An isoleucine on a helix of the target, PTS system fructose-like EIIB component 2 from Escherichia coli O6:H1, marked a hydrophobic patch ringed by charged residues.

Target sequence: MTKIIAVTACPSGVAHTYMAAEALESAAKAKGWEVKVETQGSIGLENELTAEDVASADMVILTKDIGIKFEERFAGKTIVRVNISDAVKRADAIMSKIEAHLAQTA

Starting antibody Fv: VH: EVQLVESGGGLVQPGGSLRLSCAASGFQVKLFEMNWVRQAPGKGLEWVGQIDGNFLDPTTHYAESVKGRFTISRDDSKNSLYLQMNSLKTEDTAVYYCARESQYIFGTLEYWGQGTTVTVSS VL: DIVMTQTPLSLSVTPGQPASISCKSSQSLLDSDGNTYLNWVLQKPGQSPQRLIYEVSNRHSGVPDRFSGSGSGTDFTLKISRVEAEDVGVYYCMQVLDLYTFGQGTKLEIK

Computed backbone of the complex, before any changes:
Amino acid sequence: MTKIIAVTACPSGVAHTYMAAEALESAAKAKGWEVKVETQGSIGLENELTAEDVASADMVILTKDIGIKFEERFAGKTIVRVNISDAVKRADAIMSKIEAHLAQTA
Amino acid sequence: EVQLVESGGGLVQPGGSLRLSCAASGFQVKLFEMNWVRQAPGKGLEWVGQIDGNFLDPTTHYAESVKGRFTISRDDSKNSLYLQMNSLKTEDTAVYYCARESQYIFGTLEYWGQGTTVTVSS
Amino acid sequence: DIVMTQTPLSLSVTPGQPASISCKSSQSLLDSDGNTYLNWVLQKPGQSPQRLIYEVSNRHSGVPDRFSGSGSGTDFTLKISRVEAEDVGVYYCMQVLDLYTFGQGTKLEIK
């Protein structure tokens, strides 16, 4: 089973951060994938990815609009970068492109 | 292992065109921010441009000195990055490097090719 | 465009002695995320450039602890506490806040 992890963050640290997390989660679940999304919003870090989550993940999705705290956790993993607006509005397209990538490297 | 190999350099007259290639192995170029950096003889490094790593709709950015004349592109099926150089000037004479940016330490050019030499002269 | 200015442009050091390189930017490299986007790059003779320091003071893996970076805003320094023969090359500061710009480079030689 494919496992996806993600971190979402945006300059305001509020609505888009959580909307992106929900959209990514829904799109991954629609593919039948396991998913966990950490948010780094104005109230701090929520749903924090553990070392086990990182080690078991097939793909890492990071938003690129602002810096992600503790990015060194993902050293050696396959990472894709997305605009937070794409994560909110085009999460299905992100997951479809990830699926194509995984099929190509399988 | 990650490797970047530039090619396509050569001698060209002012006003001419040249296309550089950067063949990548050990990773997929479509997942990374990729950069071109040049070094004129006896001079320092100059950033030329990048194709960013935005997964859905990557964009290109250029140094002001090359904007409008140089175009960065990639061919994901060949896992290669390109630099199309048009309207070349003698000031464009340099060794051209392609470089892969780190995905987790912003702004870090962590892998570099060996470079390919472009000479623009009459 | 952000201009990066290095001083000195050339430095000749007796082995075991310290070296210091200054880098100034035409505008602050502090971003709204609280990070300062100033990197250092080394190009050894006959080699492609290699990463050295990120975000002012953080050494990349494999970089000896005799290298240290400091500074804030527009004013930055790279120090080598005890220069070794392997440290020869050209050192560049690099802003990565708004696209990328290198300084002119500082050539370090052993005398």

That isoleucine, target Ile94, lay against heavy-chain Phe55 and Leu56 of the CDR-H2 loop. CDR-H1 met target His101, and CDR-H3 reached target Ile79. Numbering is sequential along each chain. Every structure here, like every gain, loss or tie, was computed rather than measured.

## Candidate 1

Heavy-chain Leu31→Tyr, Asn54→Leu and Leu56→Asp versus the start: a large predicted advantage to the start. No reliable pose emerged. Heavy-chain Leu56 had rested against target Asp86, Arg90, Ala93 and Ile94, where a carboxylate might face both burial and repulsion, although the edits were not separated.

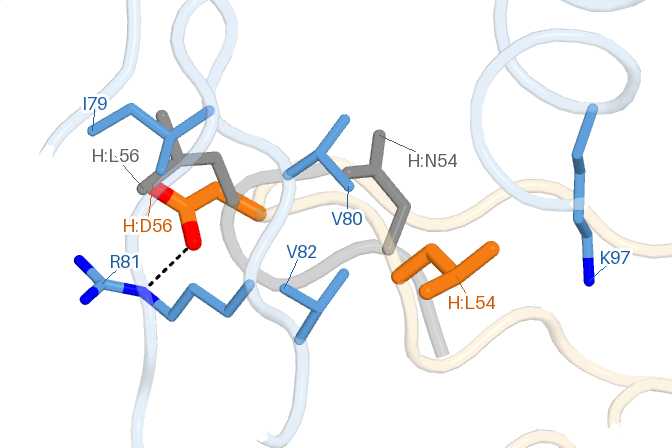
Heavy-chain Asn54→Leu and Leu56→Asp near target Val80, Arg81 and Lys97, with the old binder overlaid on the new pose (old side chains gray, new orange, target blue). Dashes in these pictures mark polar contacts in a single prediction; only those that persist from model to model count as bonds in the text.

## Candidate 2

With heavy-chain Phe32→Tyr, the binder was predicted to grip about as tightly as the start, which was retained. Neither ring at this CDR-H1 position made steady contact with the target.

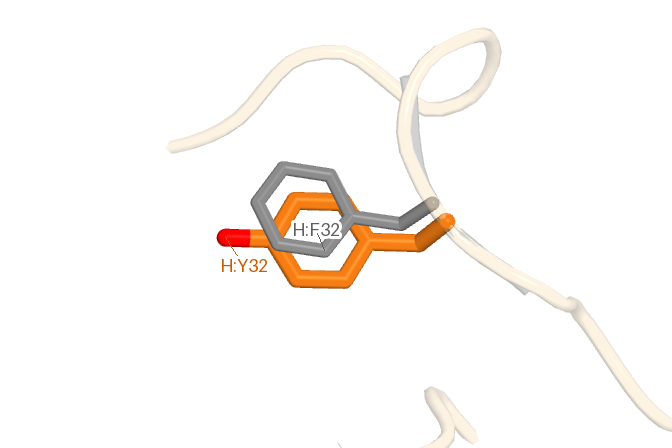
Heavy-chain Phe32→Tyr, with no target residue close enough to show.

## Candidate 3

In a word, the prediction for heavy-chain Lys30→Ser with Leu31→Phe was neutral. The serine gave up a hydrogen bond to target Gln104, while the phenylalanine extended packing from target His101 to Met59, Thr78 and Val80. Gain and loss may have cancelled, and the start stood.

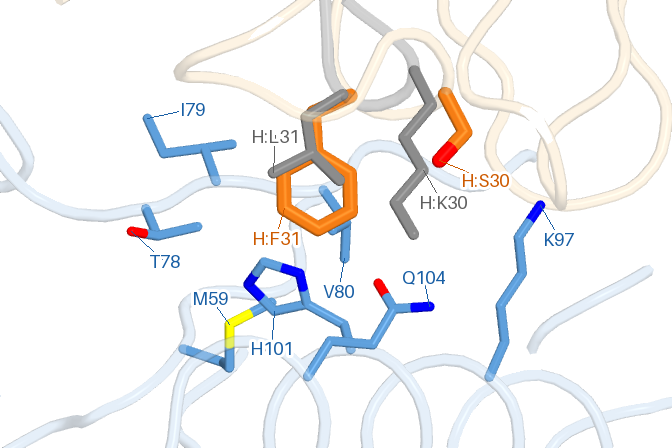
Heavy-chain Lys30→Ser and Leu31→Phe near target Met59, Val80, His101 and Gln104.

## Candidate 4

For heavy-chain Gly53→Asn with Tyr104→Phe, the computed binding outlook was strongly positive, and both edits were carried forward. In CDR-H2, glycine had only grazed target Arg81, whereas asparagine lay against it and hydrogen-bonded to target Lys64. In CDR-H3, phenylalanine kept contact with target Glu71 and Ala75 and added Ile79, a suitable partner for a nonpolar ring. Either edit, or both, could have been responsible.

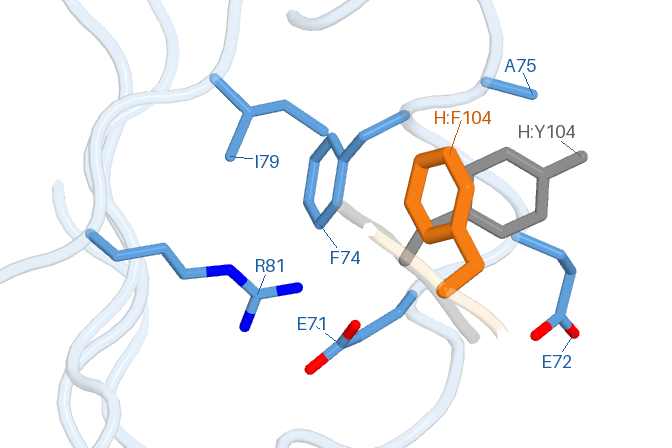
Heavy-chain Tyr104→Phe beside target Glu71, Ala75 and Ile79.

## Candidate 5

Following heavy-chain Lys30→Met, the target was predicted to be bound about as well as by the best design so far, and the edit was set aside. Both long side chains leaned on target His101, suggesting that the charge mattered little.

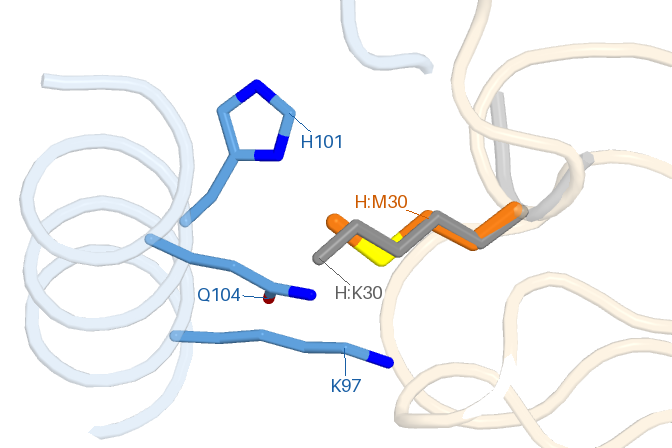
Heavy-chain Lys30→Met near target Lys97, His101 and Gln104.

## Candidate 6

Heavy-chain Gln28→Ala and Lys30→Met with light-chain Asn35→Lys, versus the best design so far: a slight predicted advantage to the candidate. All three were kept. Alanine largely withdrew from target His101, methionine stayed against it, and the CDR-L1 position had no lasting contact before or after. Heavy-chain Leu31 gained target Val80, while heavy-chain Asp52 lost its salt bridge to target Lys64. These mixed changes did not clearly explain the gain.

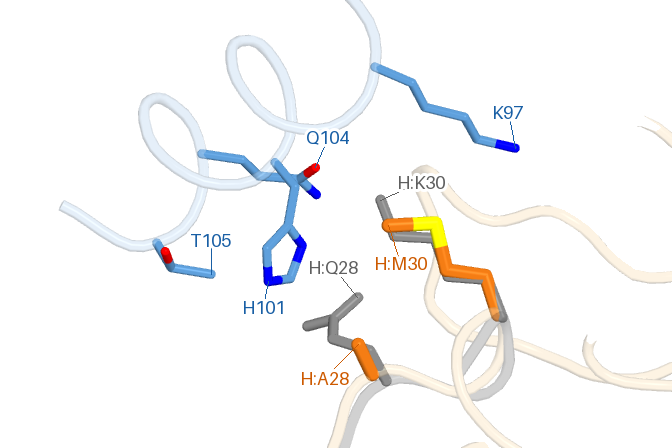
Heavy-chain Gln28→Ala and Lys30→Met near target His101 and Gln104.

## Candidate 7

Once heavy-chain Asp52→Gln and Phe55→Ser were made, the binder was predicted to grip far more loosely than the best design so far. The aspartate had only brushed target Lys64, but the phenylalanine had nestled among target Val80, Val82, Ile94, Lys97 and Ile98. Small, polar serine probably could not fill that pocket, though the new pose was too uncertain to tell.

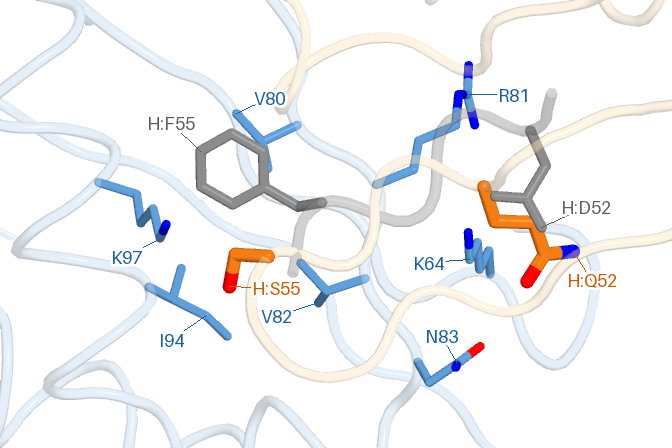
Heavy-chain Asp52→Gln and Phe55→Ser near target Lys64, Val80 and Ile94.

## Candidate 8

Heavy-chain Val29→Ile, Asn53→Gly and Phe104→Tyr were, in short, predicted to be far worse. Heavy-chain position 29 stayed off the target, and glycine lost the hydrogen bond to target Lys64 and most contact with Arg81. Tyrosine hydrogen-bonded to the backbone of target Phe74, Gly76 and Lys77, but such bonds may only repay the cost of shedding water. The result supported the pair kept from candidate 4.

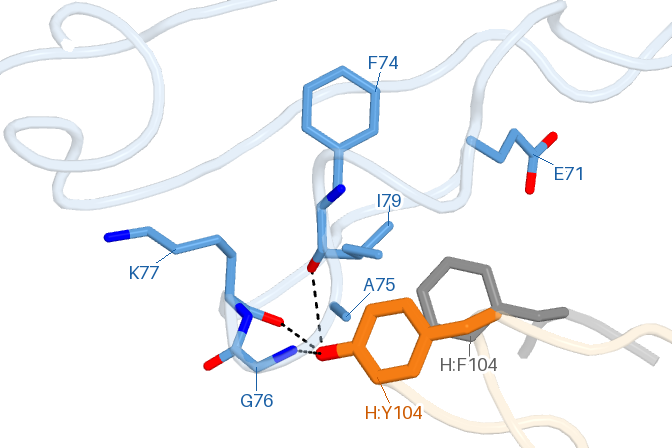
Heavy-chain Phe104→Tyr beside target Phe74, Gly76, Lys77 and Ile79.

## Candidate 9

The modelled outlook for heavy-chain Asn54→Glu, Phe55→Tyr and Gln103→Val was strongly negative. The complex could not be placed with confidence. Tyrosine may have brought a hydroxyl into the hydrophobic pocket, and valine could not reproduce glutamine's side-chain hydrogen bond to the backbone of target Ile79. The effect of glutamate, replacing a residue beside target Lys64, remained unknown.

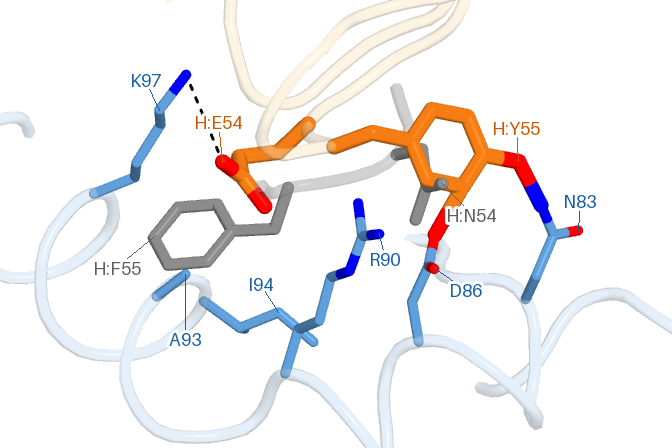
Heavy-chain Asn54→Glu and Phe55→Tyr near target Asn83, Arg90 and Ile94, with the old binder overlaid on the new pose.

## Candidate 10

After heavy-chain Asn53→Asp and Phe104→Met, predicted binding roughly matched the best design so far, which stayed unchanged. Aspartate turned the hydrogen bond with target Lys64 into a salt bridge, while methionine kept target Ala75 but lost Glu71 and Ile79. Charge pairing may have offset the reduced packing.

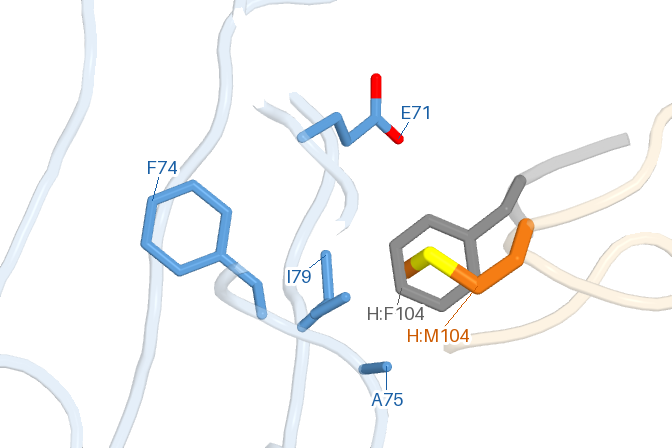
Heavy-chain Phe104→Met beside target Glu71, Ala75 and Ile79.

## Candidate 11

Heavy-chain Ser102→Ala versus the best design so far: a predicted tie, so serine remained. Neither CDR-H3 side chain steadily engaged the target, and the hydroxyl appeared dispensable despite some packing lost elsewhere.

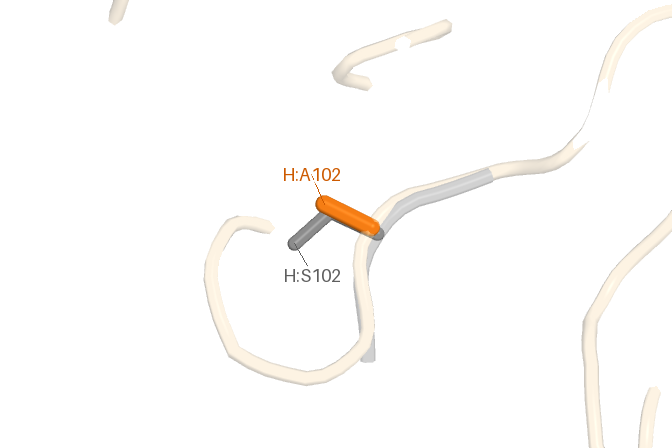
Heavy-chain Ser102→Ala, with no target residue near enough to draw.

## Candidate 12

With heavy-chain Ala28→Ser and Asn53→Ser in place, the expected grip was about as tight as before, and neither was kept. Heavy-chain position 28 still only skimmed target His101. Heavy-chain Ser53 scarcely reached target Lys64 and Arg81, but heavy-chain Glu33 and Asp52 formed salt bridges with that lysine, perhaps compensating.

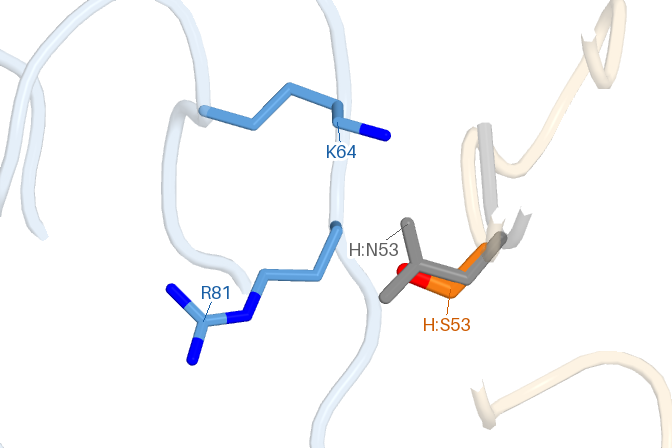
Heavy-chain Asn53→Ser near target Lys64 and Arg81.

## Candidate 13

Put briefly, the prediction for heavy-chain Asn54→Leu, Leu56→Phe and Asp57→Tyr was far worse. The new leucine met target Val80, Ile94 and Lys97 instead of Lys64, the phenylalanine traded the patch around target Ala93 for Lys97, and the tyrosine forfeited the salt bridge to target Arg90. Heavy-chain Phe55 also lost its backbone pairing with target Arg81, suggesting that CDR-H2 had slipped out of register.

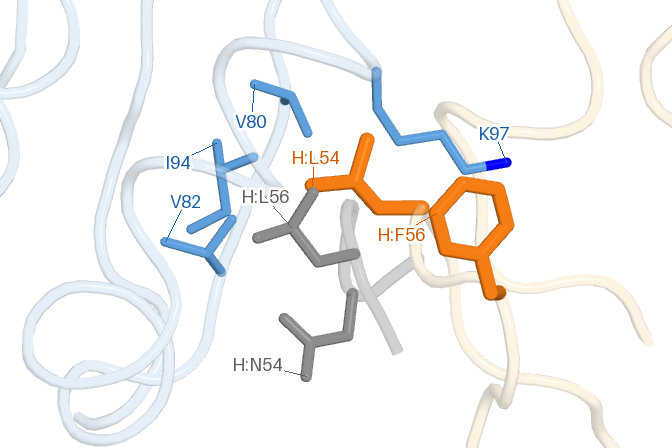
Heavy-chain Asn54→Leu and Leu56→Phe near target Val80, Ile94 and Lys97, with the old binder overlaid on the new pose.

## Candidate 14

For heavy-chain Phe106→Lys, the computed binding outlook was slightly positive, and the edit joined the best design so far. Neither the ring nor the charged side chain at this CDR-H3 position touched the target consistently, so the contacts offered no explanation.

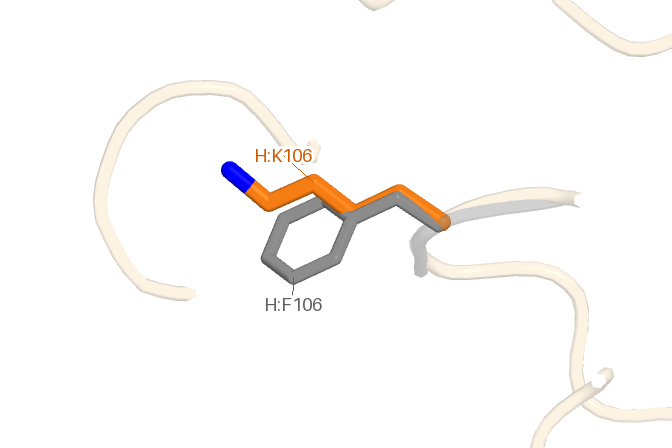
Heavy-chain Phe106→Lys, with no target residue within drawing range.

## Candidate 15

Following heavy-chain Met30→Arg, Phe55→Gln and Gln103→Leu, the target was predicted to be bound far less well. Arginine hydrogen-bonded to target His101, and leucine exchanged a hydrogen bond to target Ile79 for packing. Heavy-chain Gln55 preserved the backbone pairing with target Arg81 but, within the pocket, met only target Val80. Lost hydrophobic burial was a plausible cause, though not an isolated one.

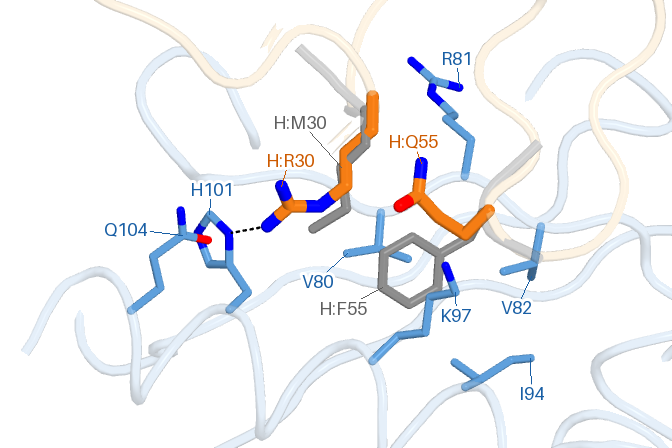
Heavy-chain Met30→Arg and Phe55→Gln near target Val80, Arg81, Ile94 and His101.

## Candidate 16

Heavy-chain Phe55→Trp versus the best design so far: a computed tie, leaving phenylalanine in place. Tryptophan retained the pocket contacts, reached target His101 and hydrogen-bonded to the backbone of target Ile94. The pocket apparently accepted a larger aromatic ring without rewarding it.

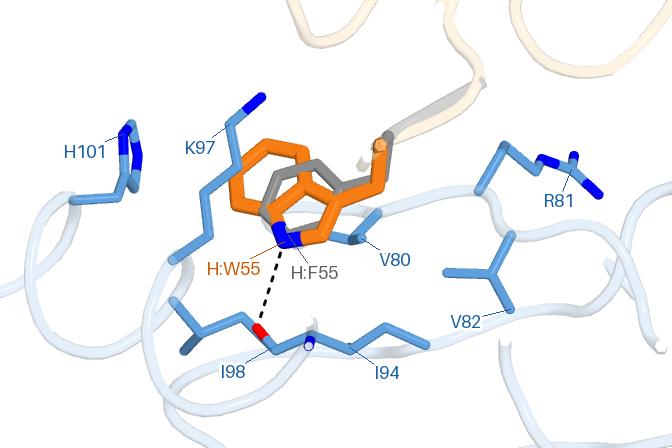
Heavy-chain Phe55→Trp among target Val80, Val82, Ile94, Ile98 and His101.

## Candidate 17

Once heavy-chain Ala28→Ser, Val29→Ile and Thr108→Val were made, the modelled grip hardly changed, and none was adopted. Serine grazed target His101 as alanine had, while the other positions, in CDR-H1 and CDR-H3, remained without steady partners.

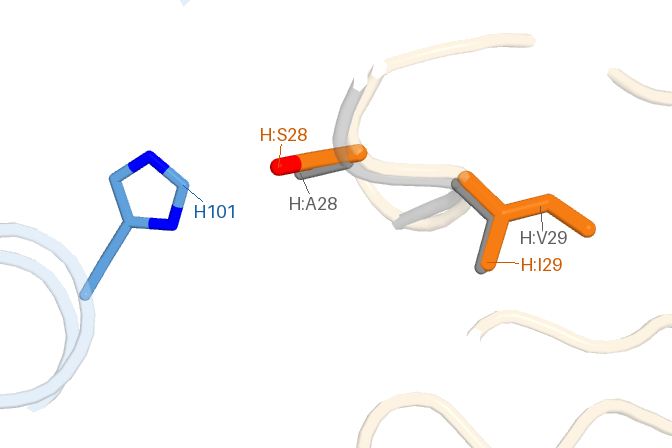
Heavy-chain Ala28→Ser and Val29→Ile near target His101.

## Candidate 18

The predicted verdict on heavy-chain Leu31→Val, Phe55→Met and Leu56→Tyr was far worse. Valine met target Ile79 instead of Val80, and methionine held most of the pocket but missed target Ile98. Tyrosine hydrogen-bonded to the backbone of target Ala93 but no longer packed against it or Asp86. Its bulk may have disturbed neighbouring heavy-chain Asp57, which lost its salt bridge to target Arg90.

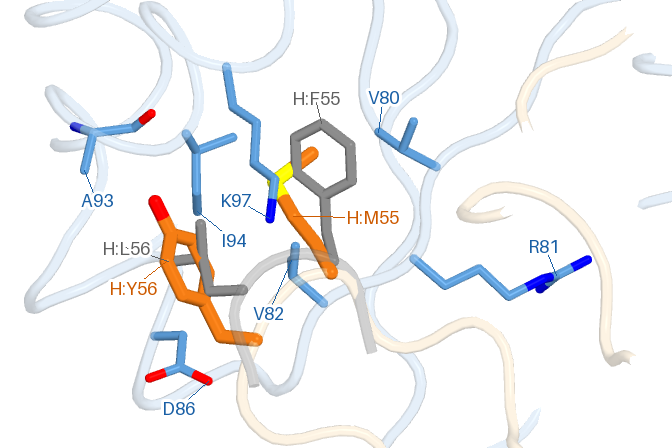
Heavy-chain Phe55→Met and Leu56→Tyr near target Val80, Asp86, Ala93 and Ile94.

## Candidate 19

The computed outlook for heavy-chain Met30→Gln was neutral, and methionine stayed. Glutamine merely brushed target Lys97 and His101, suggesting that methionine's packing against the histidine contributed little.

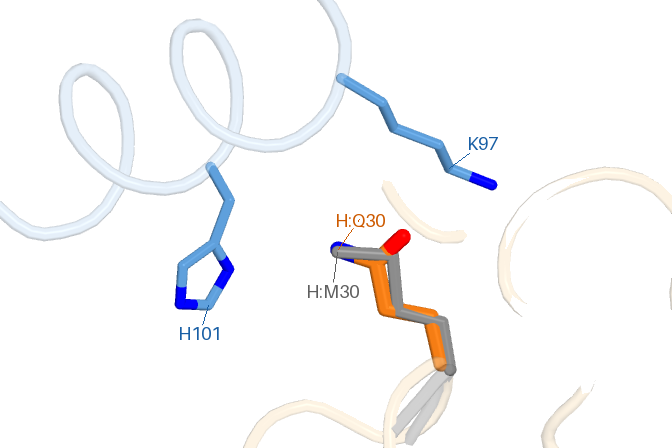
Heavy-chain Met30→Gln near target Lys97 and His101.

## What the predictions favored

The best design overall was candidate 14, predicted to bind far better than the start. It carried heavy-chain Gln28→Ala, Lys30→Met, Gly53→Asn, Tyr104→Phe and Phe106→Lys, with light-chain Asn35→Lys.

Final sequence: VH: EVQLVESGGGLVQPGGSLRLSCAASGFAVMLFEMNWVRQAPGKGLEWVGQIDNNFLDPTTHYAESVKGRFTISRDDSKNSLYLQMNSLKTEDTAVYYCARESQFIKGTLEYWGQGTTVTVSS VL: DIVMTQTPLSLSVTPGQPASISCKSSQSLLDSDGKTYLNWVLQKPGQSPQRLIYEVSNRHSGVPDRFSGSGSGTDFTLKISRVEAEDVGVYYCMQVLDLYTFGQGTKLEIK

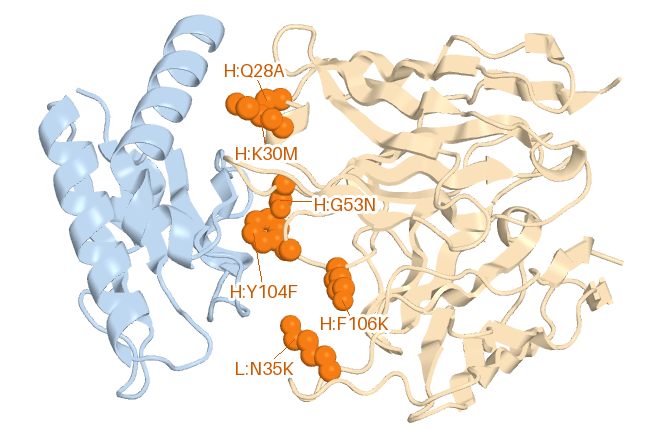
The final complex, with the target pale blue, the binder pale orange and side chains that differ from the start as orange spheres.

The predictions favored an interface built on CDR-H2: phenylalanine or tryptophan at heavy-chain 55, filling the pocket around target Ile94 and pairing its backbone with target Arg81. Beside it they favored heavy-chain Leu56 against the helix, heavy-chain Asp57 opposite target Arg90, and compact polar residues at heavy-chain 53 and 54 near target Lys64. In CDR-H3, they favored heavy-chain Gln103 bonding to the target strand and a nonpolar residue such as phenylalanine at heavy-chain 104. The CDR-H1 rim was comparatively tolerant.

The changes to avoid, all seen only in combinations, were small or polar residues, methionine or tyrosine at heavy-chain 55, acidic or aromatic residues at 56, leucine or glutamate at 54, aliphatic residues at 103, and glycine at 53 together with tyrosine at 104.